Student: The target is a type II toxin-antitoxin system PemK/MazF family toxin.

Target sequence: MIRAGSVVWVDLGAPAGTEQGGRRPGLVISSADHLDVTRLVTVLPCTTRDRGWPNHVALRGAGTPVPTLAMTEQPRTISRERIRGVIGDVSPECMADVMAWVSRWLAGPATRRF

Starting binder: ESEESIKARLRFEDFLEKLKEKGLSYKEAVKKIYKYYENNFLKGKSKEARDYIEHLYDSLKEDAEDDDEEAKADLYLRARLFTRTFFYLFAR

Tutor: Every structure and binding effect we discuss is computationally predicted, not measured.

Student: What comes of giving the binder tryptophan in place of Tyr88 and valine in place of Leu89?

Tutor: The design ranks lower, so the start remains our baseline. On binder helix 4, Tyr88 lies against the target's Trp101, Arg104 and Trp105 and hydrogen-bonds to that arginine, while Leu89 meets target Pro54 and Trp101. This largely hydrophobic patch may be sensitive to shape, but the variant has no reliable pose to show it.

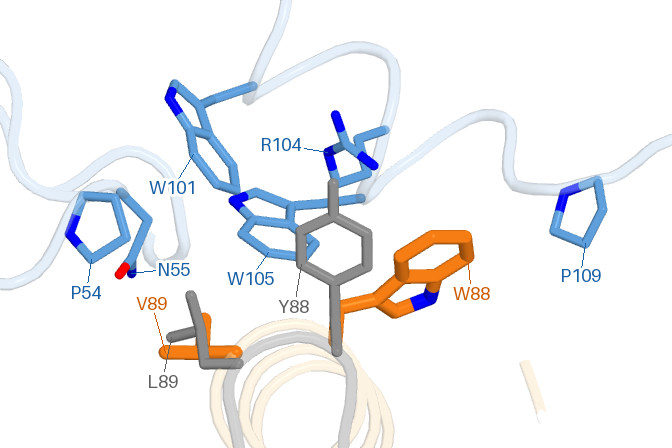
Tryptophan in place of Tyr88 and valine in place of Leu89 near target Pro54, Trp101 and Trp105, with old side chains gray, new ones orange and target residues blue. Dashes in these pictures mark polar contacts in a single prediction; a bond that most other predictions lack is treated as absent in the text.

Student: What about threonine in place of Arg9, tyrosine in place of Leu10, leucine in place of Glu48 and arginine in place of Leu81?

Tutor: That ranks far lower, and its placement is uncertain. The helix 1 residues Arg9 and Leu10 have no lasting target contacts in the baseline. Glu48 on helix 3 touches target Trp53, and Leu81 on helix 4 rests on target Pro75 and Trp105. A charge against those rings could be costly, though this round doesn't isolate it.

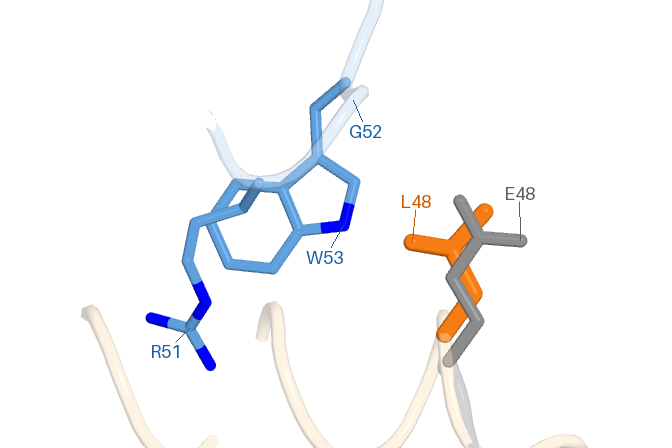
Leucine in place of Glu48, overlaid on the baseline pose near target Arg51 and Trp53.

Student: And phenylalanine in place of Glu65, asparagine in place of Asp74, lysine in place of Arg80 and alanine in place of Thr85?

Tutor: Together they are predicted to boost binding, and all four enter the baseline. In a binder loop, Glu65 only grazes target Ala14, whereas Phe65 lies against target Pro15. On helix 4, Asn74 gains contact with target Arg76 and a hydrogen bond to the backbone of target Thr77. Lys80 stays unengaged, and Ala85 keeps threonine's contacts with target Glu73 and Trp105. The swaps share the credit.

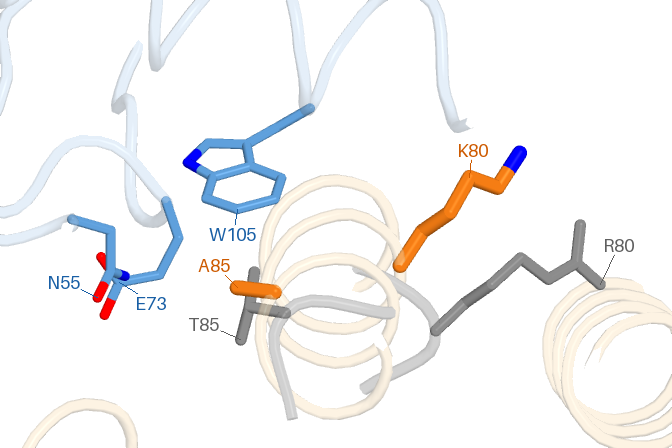
Alanine in place of Thr85 and lysine in place of Arg80, with target Asn55, Glu73 and Trp105.

Student: How does glycine in place of Phe65 fare?

Tutor: It ranks higher and is carried forward. The loop's contact with target Pro15 disappears, but binder Arg78 gains hydrogen bonds to the target backbone at Gln74 and Pro75, and binder Phe82 gains contact with that glutamine. Glycine's flexibility may let helix 4 settle better.

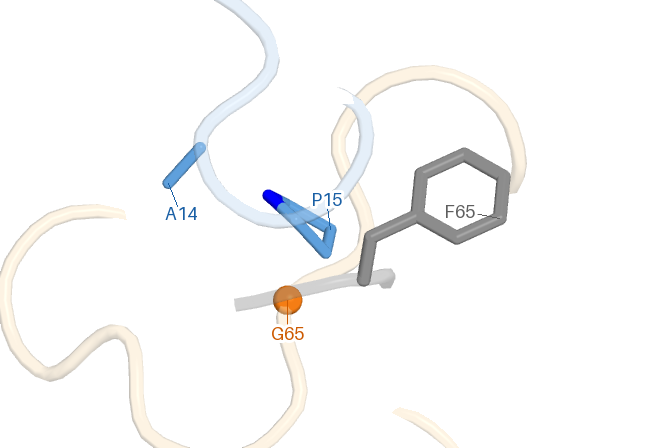
Glycine in place of Phe65 beside target Ala14 and Pro15.

Student: Suppose we put tyrosine in place of Arg9 and arginine in place of Glu70?

Tutor: The pair is predicted to diminish binding. Binder position 9 touches target Pro109 either way. Glu70, on helix 4, contacts target Ile78, hydrogen-bonds to the backbone of target Ser79 and forms a salt bridge with target Arg82. Arginine gives these up and merely brushes the surface. Charge reversal is the likely cause, even though binder Asp66 picks up a bridge to target Arg82.

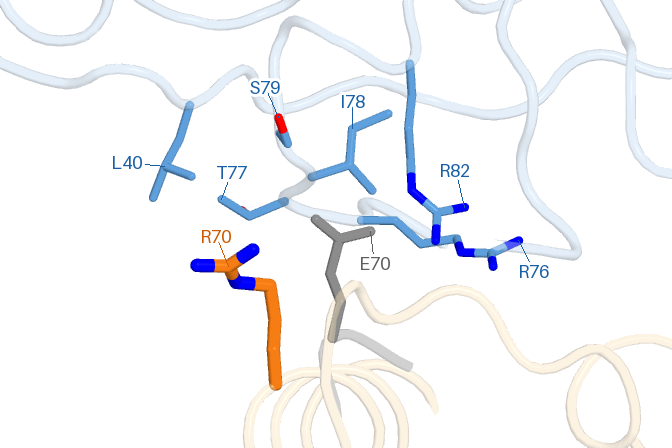
Arginine in place of Glu70 near target Ile78, Ser79 and Arg82.

Student: What happens with glutamine in place of Leu56, tryptophan in place of Glu70, alanine in place of Leu81 and tyrosine in place of Arg84?

Tutor: This round ranks far lower. On helix 3, Gln56 trades contact with target Glu73 for a hydrogen bond to target Gln74. Trp70 touches target Leu40 but loses the salt bridge, and Ala81 no longer reaches target Trp105 or Leu106. Tyr84, also on helix 4, gives up arginine's hydrogen bonds to the backbone of those two residues and bonds to the backbone of target Gly108. Any of these losses could matter.

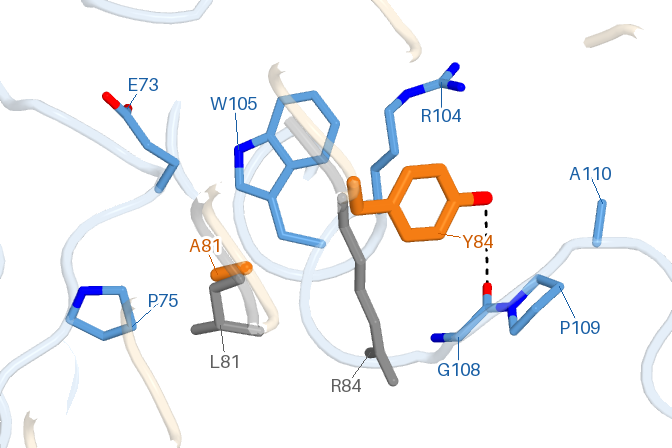
Tyrosine in place of Arg84 and alanine in place of Leu81 near target Pro75, Trp105 and Gly108.

Student: Then aspartate in place of Ile6, Glu62 and Glu70, with alanine in place of Tyr88?

Tutor: These are predicted to diminish binding greatly, and no dependable pose emerges. Ile6 on helix 1 has no regular target partner. Shorter acids might strain the salt bridges from binder Glu62 and Glu70 to target Arg24 and Arg82, respectively, and alanine lacks the ring that meets the target's tryptophans. That is inference from the baseline alone.

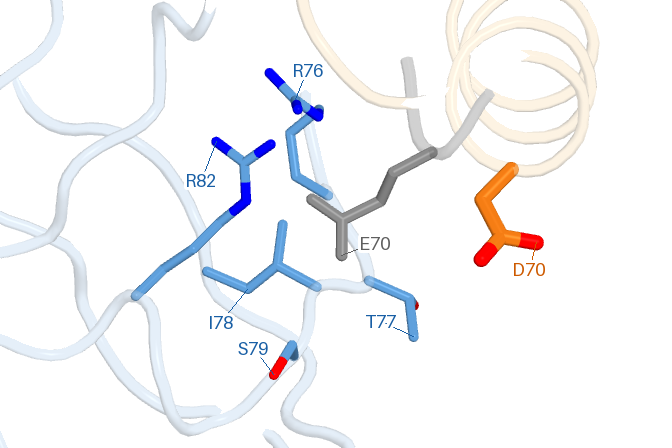
Aspartate in place of Glu70, overlaid on the baseline pose near target Ser79 and Arg82.

Student: How about histidine in place of Arg9 and tryptophan in place of Leu89?

Tutor: The result ranks far lower. His9 still touches target Pro109. Trp89 keeps target Pro54, adds target Trp101 and hydrogen-bonds to target Asn55. However, binder Tyr52 loses its hydrogen bond to target Glu73, and binder Arg78 loses its bonds to the target backbone. The bulky ring may gain local contacts by unsettling others.

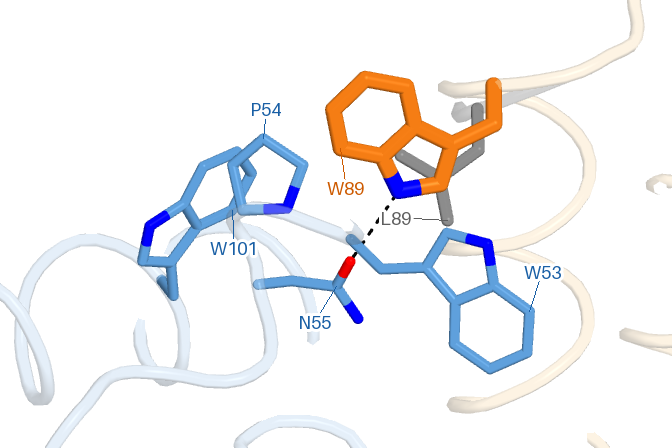
Tryptophan in place of Leu89 near target Pro54, Asn55 and Trp101.

Student: What do asparagine in place of Gly65 and glutamine in place of Leu81 do?

Tutor: They are predicted to diminish binding sharply, leaving the binder's position unclear. Leu81 sits against the target's Pro75, Trp105 and Leu106, a greasy surface that probably suits a polar amide poorly. Gly65 has no lasting contact, but losing its flexibility could contribute.

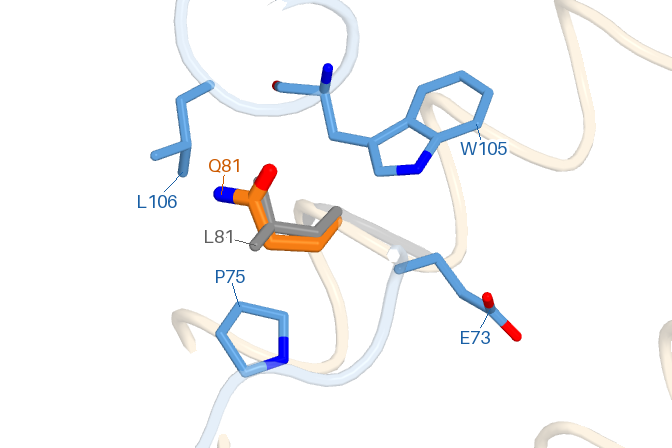
Glutamine in place of Leu81 near target Pro75, Trp105 and Leu106.

Student: And phenylalanine in place of His55 with valine in place of Arg78?

Tutor: This pair ranks higher and becomes the baseline. On helix 3, Phe55 drops histidine's hydrogen bond to target Gln74, keeps target Trp53 and His56, and adds the target's Thr47, Arg49, Arg51 and Met71. On helix 4, Val78 loses arginine's hydrogen bonds and simply touches target Gln74, but it also removes a positive charge beside target Arg76. Better packing, less repulsion or both could explain the gain.

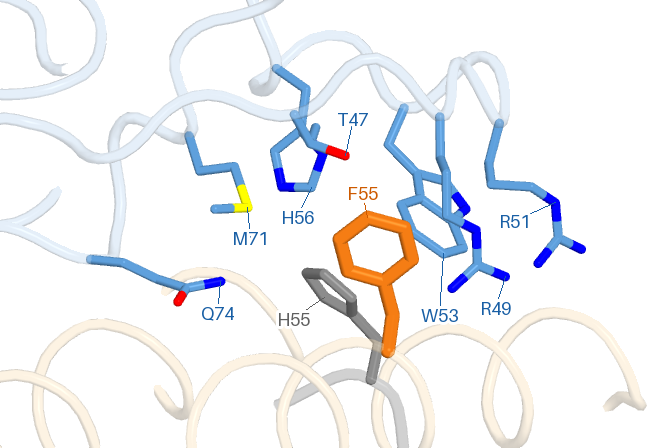
Phenylalanine in place of His55 among target Thr47, Arg49, Trp53 and His56.

Student: What about glutamate in place of Leu10?

Tutor: It ranks lower. Leu10 only skims target Arg113, and glutamate forms no stable contact there. Binder Leu56 also loses touch with target Gln74, but these small changes don't clearly explain the result.

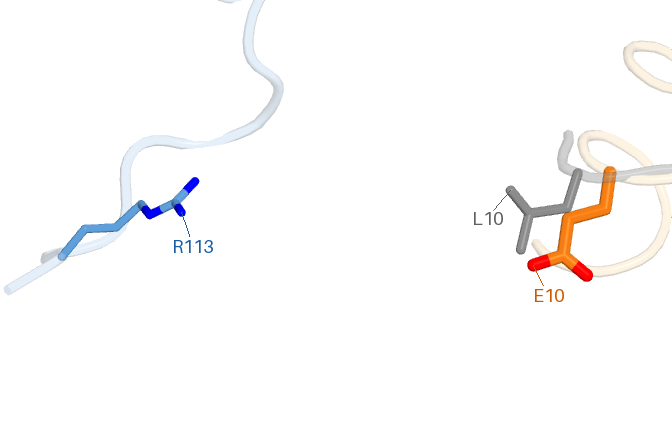
Glutamate in place of Leu10, with target Arg113.

Student: Where do glutamate in place of Asp63 and threonine in place of Phe82 lead?

Tutor: They are predicted to boost binding, and both are kept. On helix 3, Glu63 retains the contact with target Leu12 and the salt bridge to target Arg76, and its longer chain now lies along that arginine. On helix 4, Thr82 exchanges phenylalanine's contact with target Glu73 for a hydrogen bond to target Gln74, plausibly a better match for this polar spot. The gain comes despite losses that include binder Glu62's bridge to target Arg24.

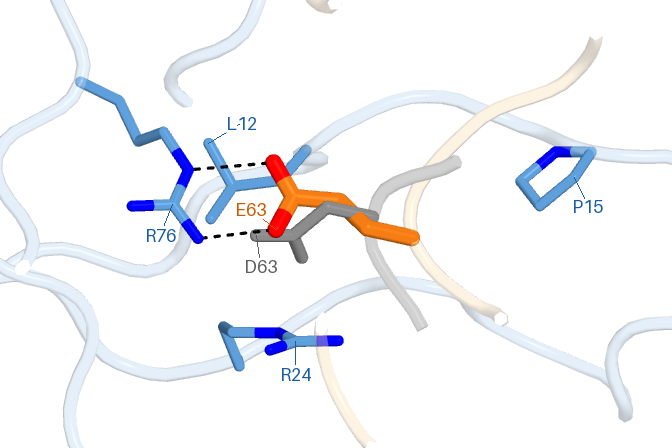
Glutamate in place of Asp63 near target Leu12, Arg24 and Arg76.

Student: On this baseline, what does glutamate in place of Leu10 do?

Tutor: It ranks about the same and isn't adopted. Neither side chain holds a target contact here. The swap helps in neither background, and its earlier cost may depend on context.

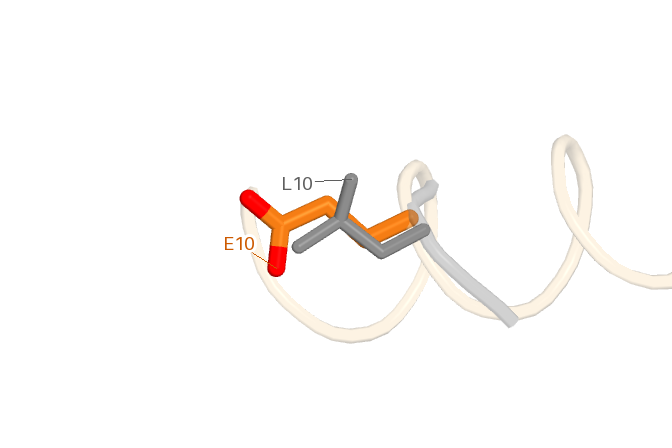
Glutamate in place of Leu10, with no target residue near enough to draw.

Student: And isoleucine in place of Ala85?

Tutor: That single swap ranks far lower. Ile85 keeps target Glu73 and Trp105 and adds target Asn55, but hydrogen bonds vanish from binder Tyr52, Thr82 and Arg84 to the target's Glu73, Gln74 and Leu106 backbone, respectively. A branched side chain probably crowds this spot, which also fits alanine replacing threonine in an earlier, higher-ranking set.

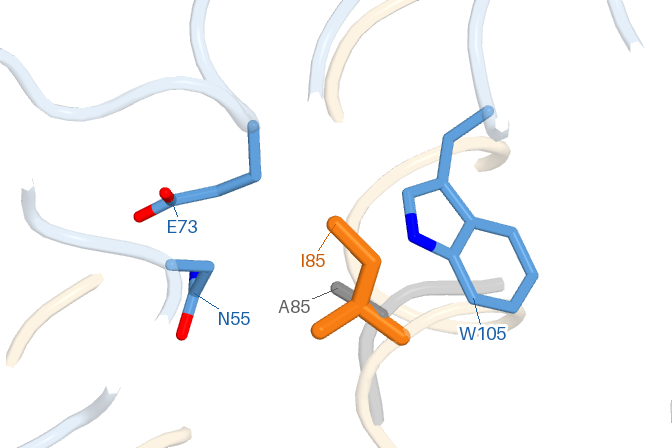
Isoleucine in place of Ala85 near target Asn55, Glu73 and Trp105.

Student: How do phenylalanine in place of Leu81 and tryptophan in place of Leu89 compare?

Tutor: They are predicted to diminish binding greatly. Phe81 touches the same target residues as leucine, and Trp89 again adds target Asn55 and Trp101, so the contacts don't account for the drop. Excess bulk is possible, since both rounds containing Trp89 rank far lower, but neither isolates it.

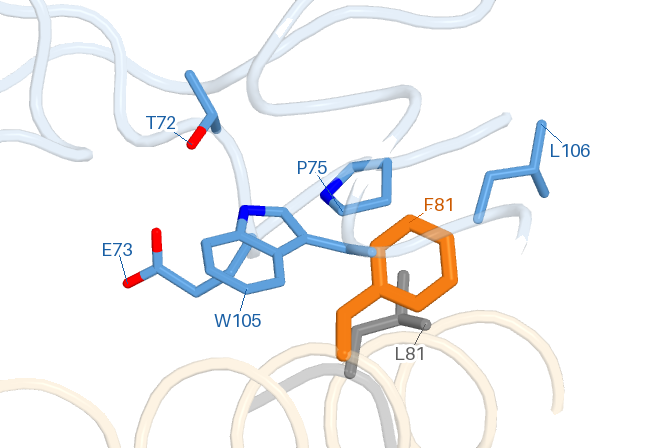
Phenylalanine in place of Leu81 near target Glu73, Pro75, Trp105 and Leu106.

Student: What of isoleucine in place of Ala64 and tyrosine in place of Asp68?

Tutor: The variant ranks far lower and can't be placed with confidence. In the baseline's loop, Ala64 just brushes target Pro15, while Asp68 forms a salt bridge with target Arg82. Tyrosine cannot supply that charge, and the larger side chains might also distort the loop.

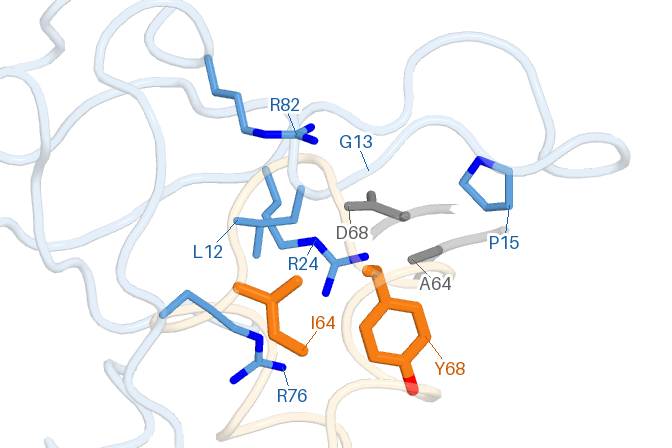
Tyrosine in place of Asp68 and isoleucine in place of Ala64, overlaid on the baseline pose near target Pro15 and Arg82.

Student: Which design is best overall?

Tutor: The baseline carrying Phe55, Glu63, Gly65, Asn74, Val78, Lys80, Thr82 and Ala85. It ranks far higher than the start, and its interface is predicted with confidence.

Final binder: ESEESIKARLRFEDFLEKLKEKGLSYKEAVKKIYKYYENNFLKGKSKEARDYIEFLYDSLKEEAGDDDEEAKANLYLVAKLTTRAFFYLFAR

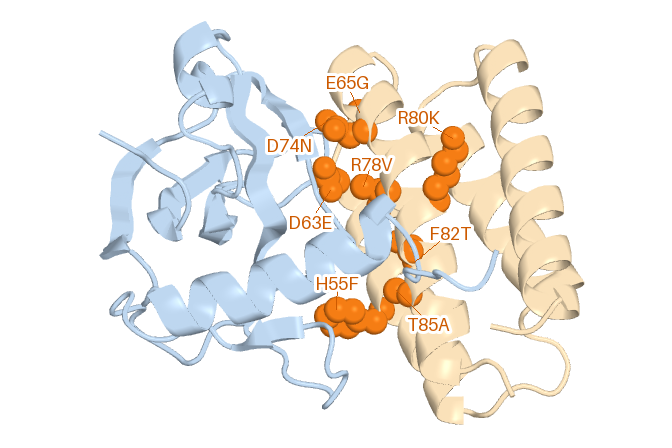
The whole final complex, with the target pale blue, the binder pale orange and side chains that differ from the start as orange spheres.

Student: So what does this target want from a binder?

Tutor: The predictions favor hydrophobic contacts of the right size, supported by acids facing the target's arginines. Most swaps come in groups, so individual roles are largely inferred.

On binder helix 3, they favor aromatic Tyr52 and Phe55 around target Trp53. On helix 4, Leu81, a small Ala85 and aromatic Tyr88 gather around target Trp105, with Leu89 against target Pro54. Binder Glu63 pairs with target Arg76, and binder Asp68 and Glu70 with target Arg82. The binder's Asn74 and Arg84 hydrogen-bond to the target backbone, while its Thr82 and uncharged Val78 meet target Gln74. At loop position 65, glycine is preferred to phenylalanine despite touching less.

The clearest thing to avoid is bulk at binder position 85. The predictions also lean against replacing Leu81 or Tyr88, putting tryptophan at 89, and removing the acids at 68 or 70.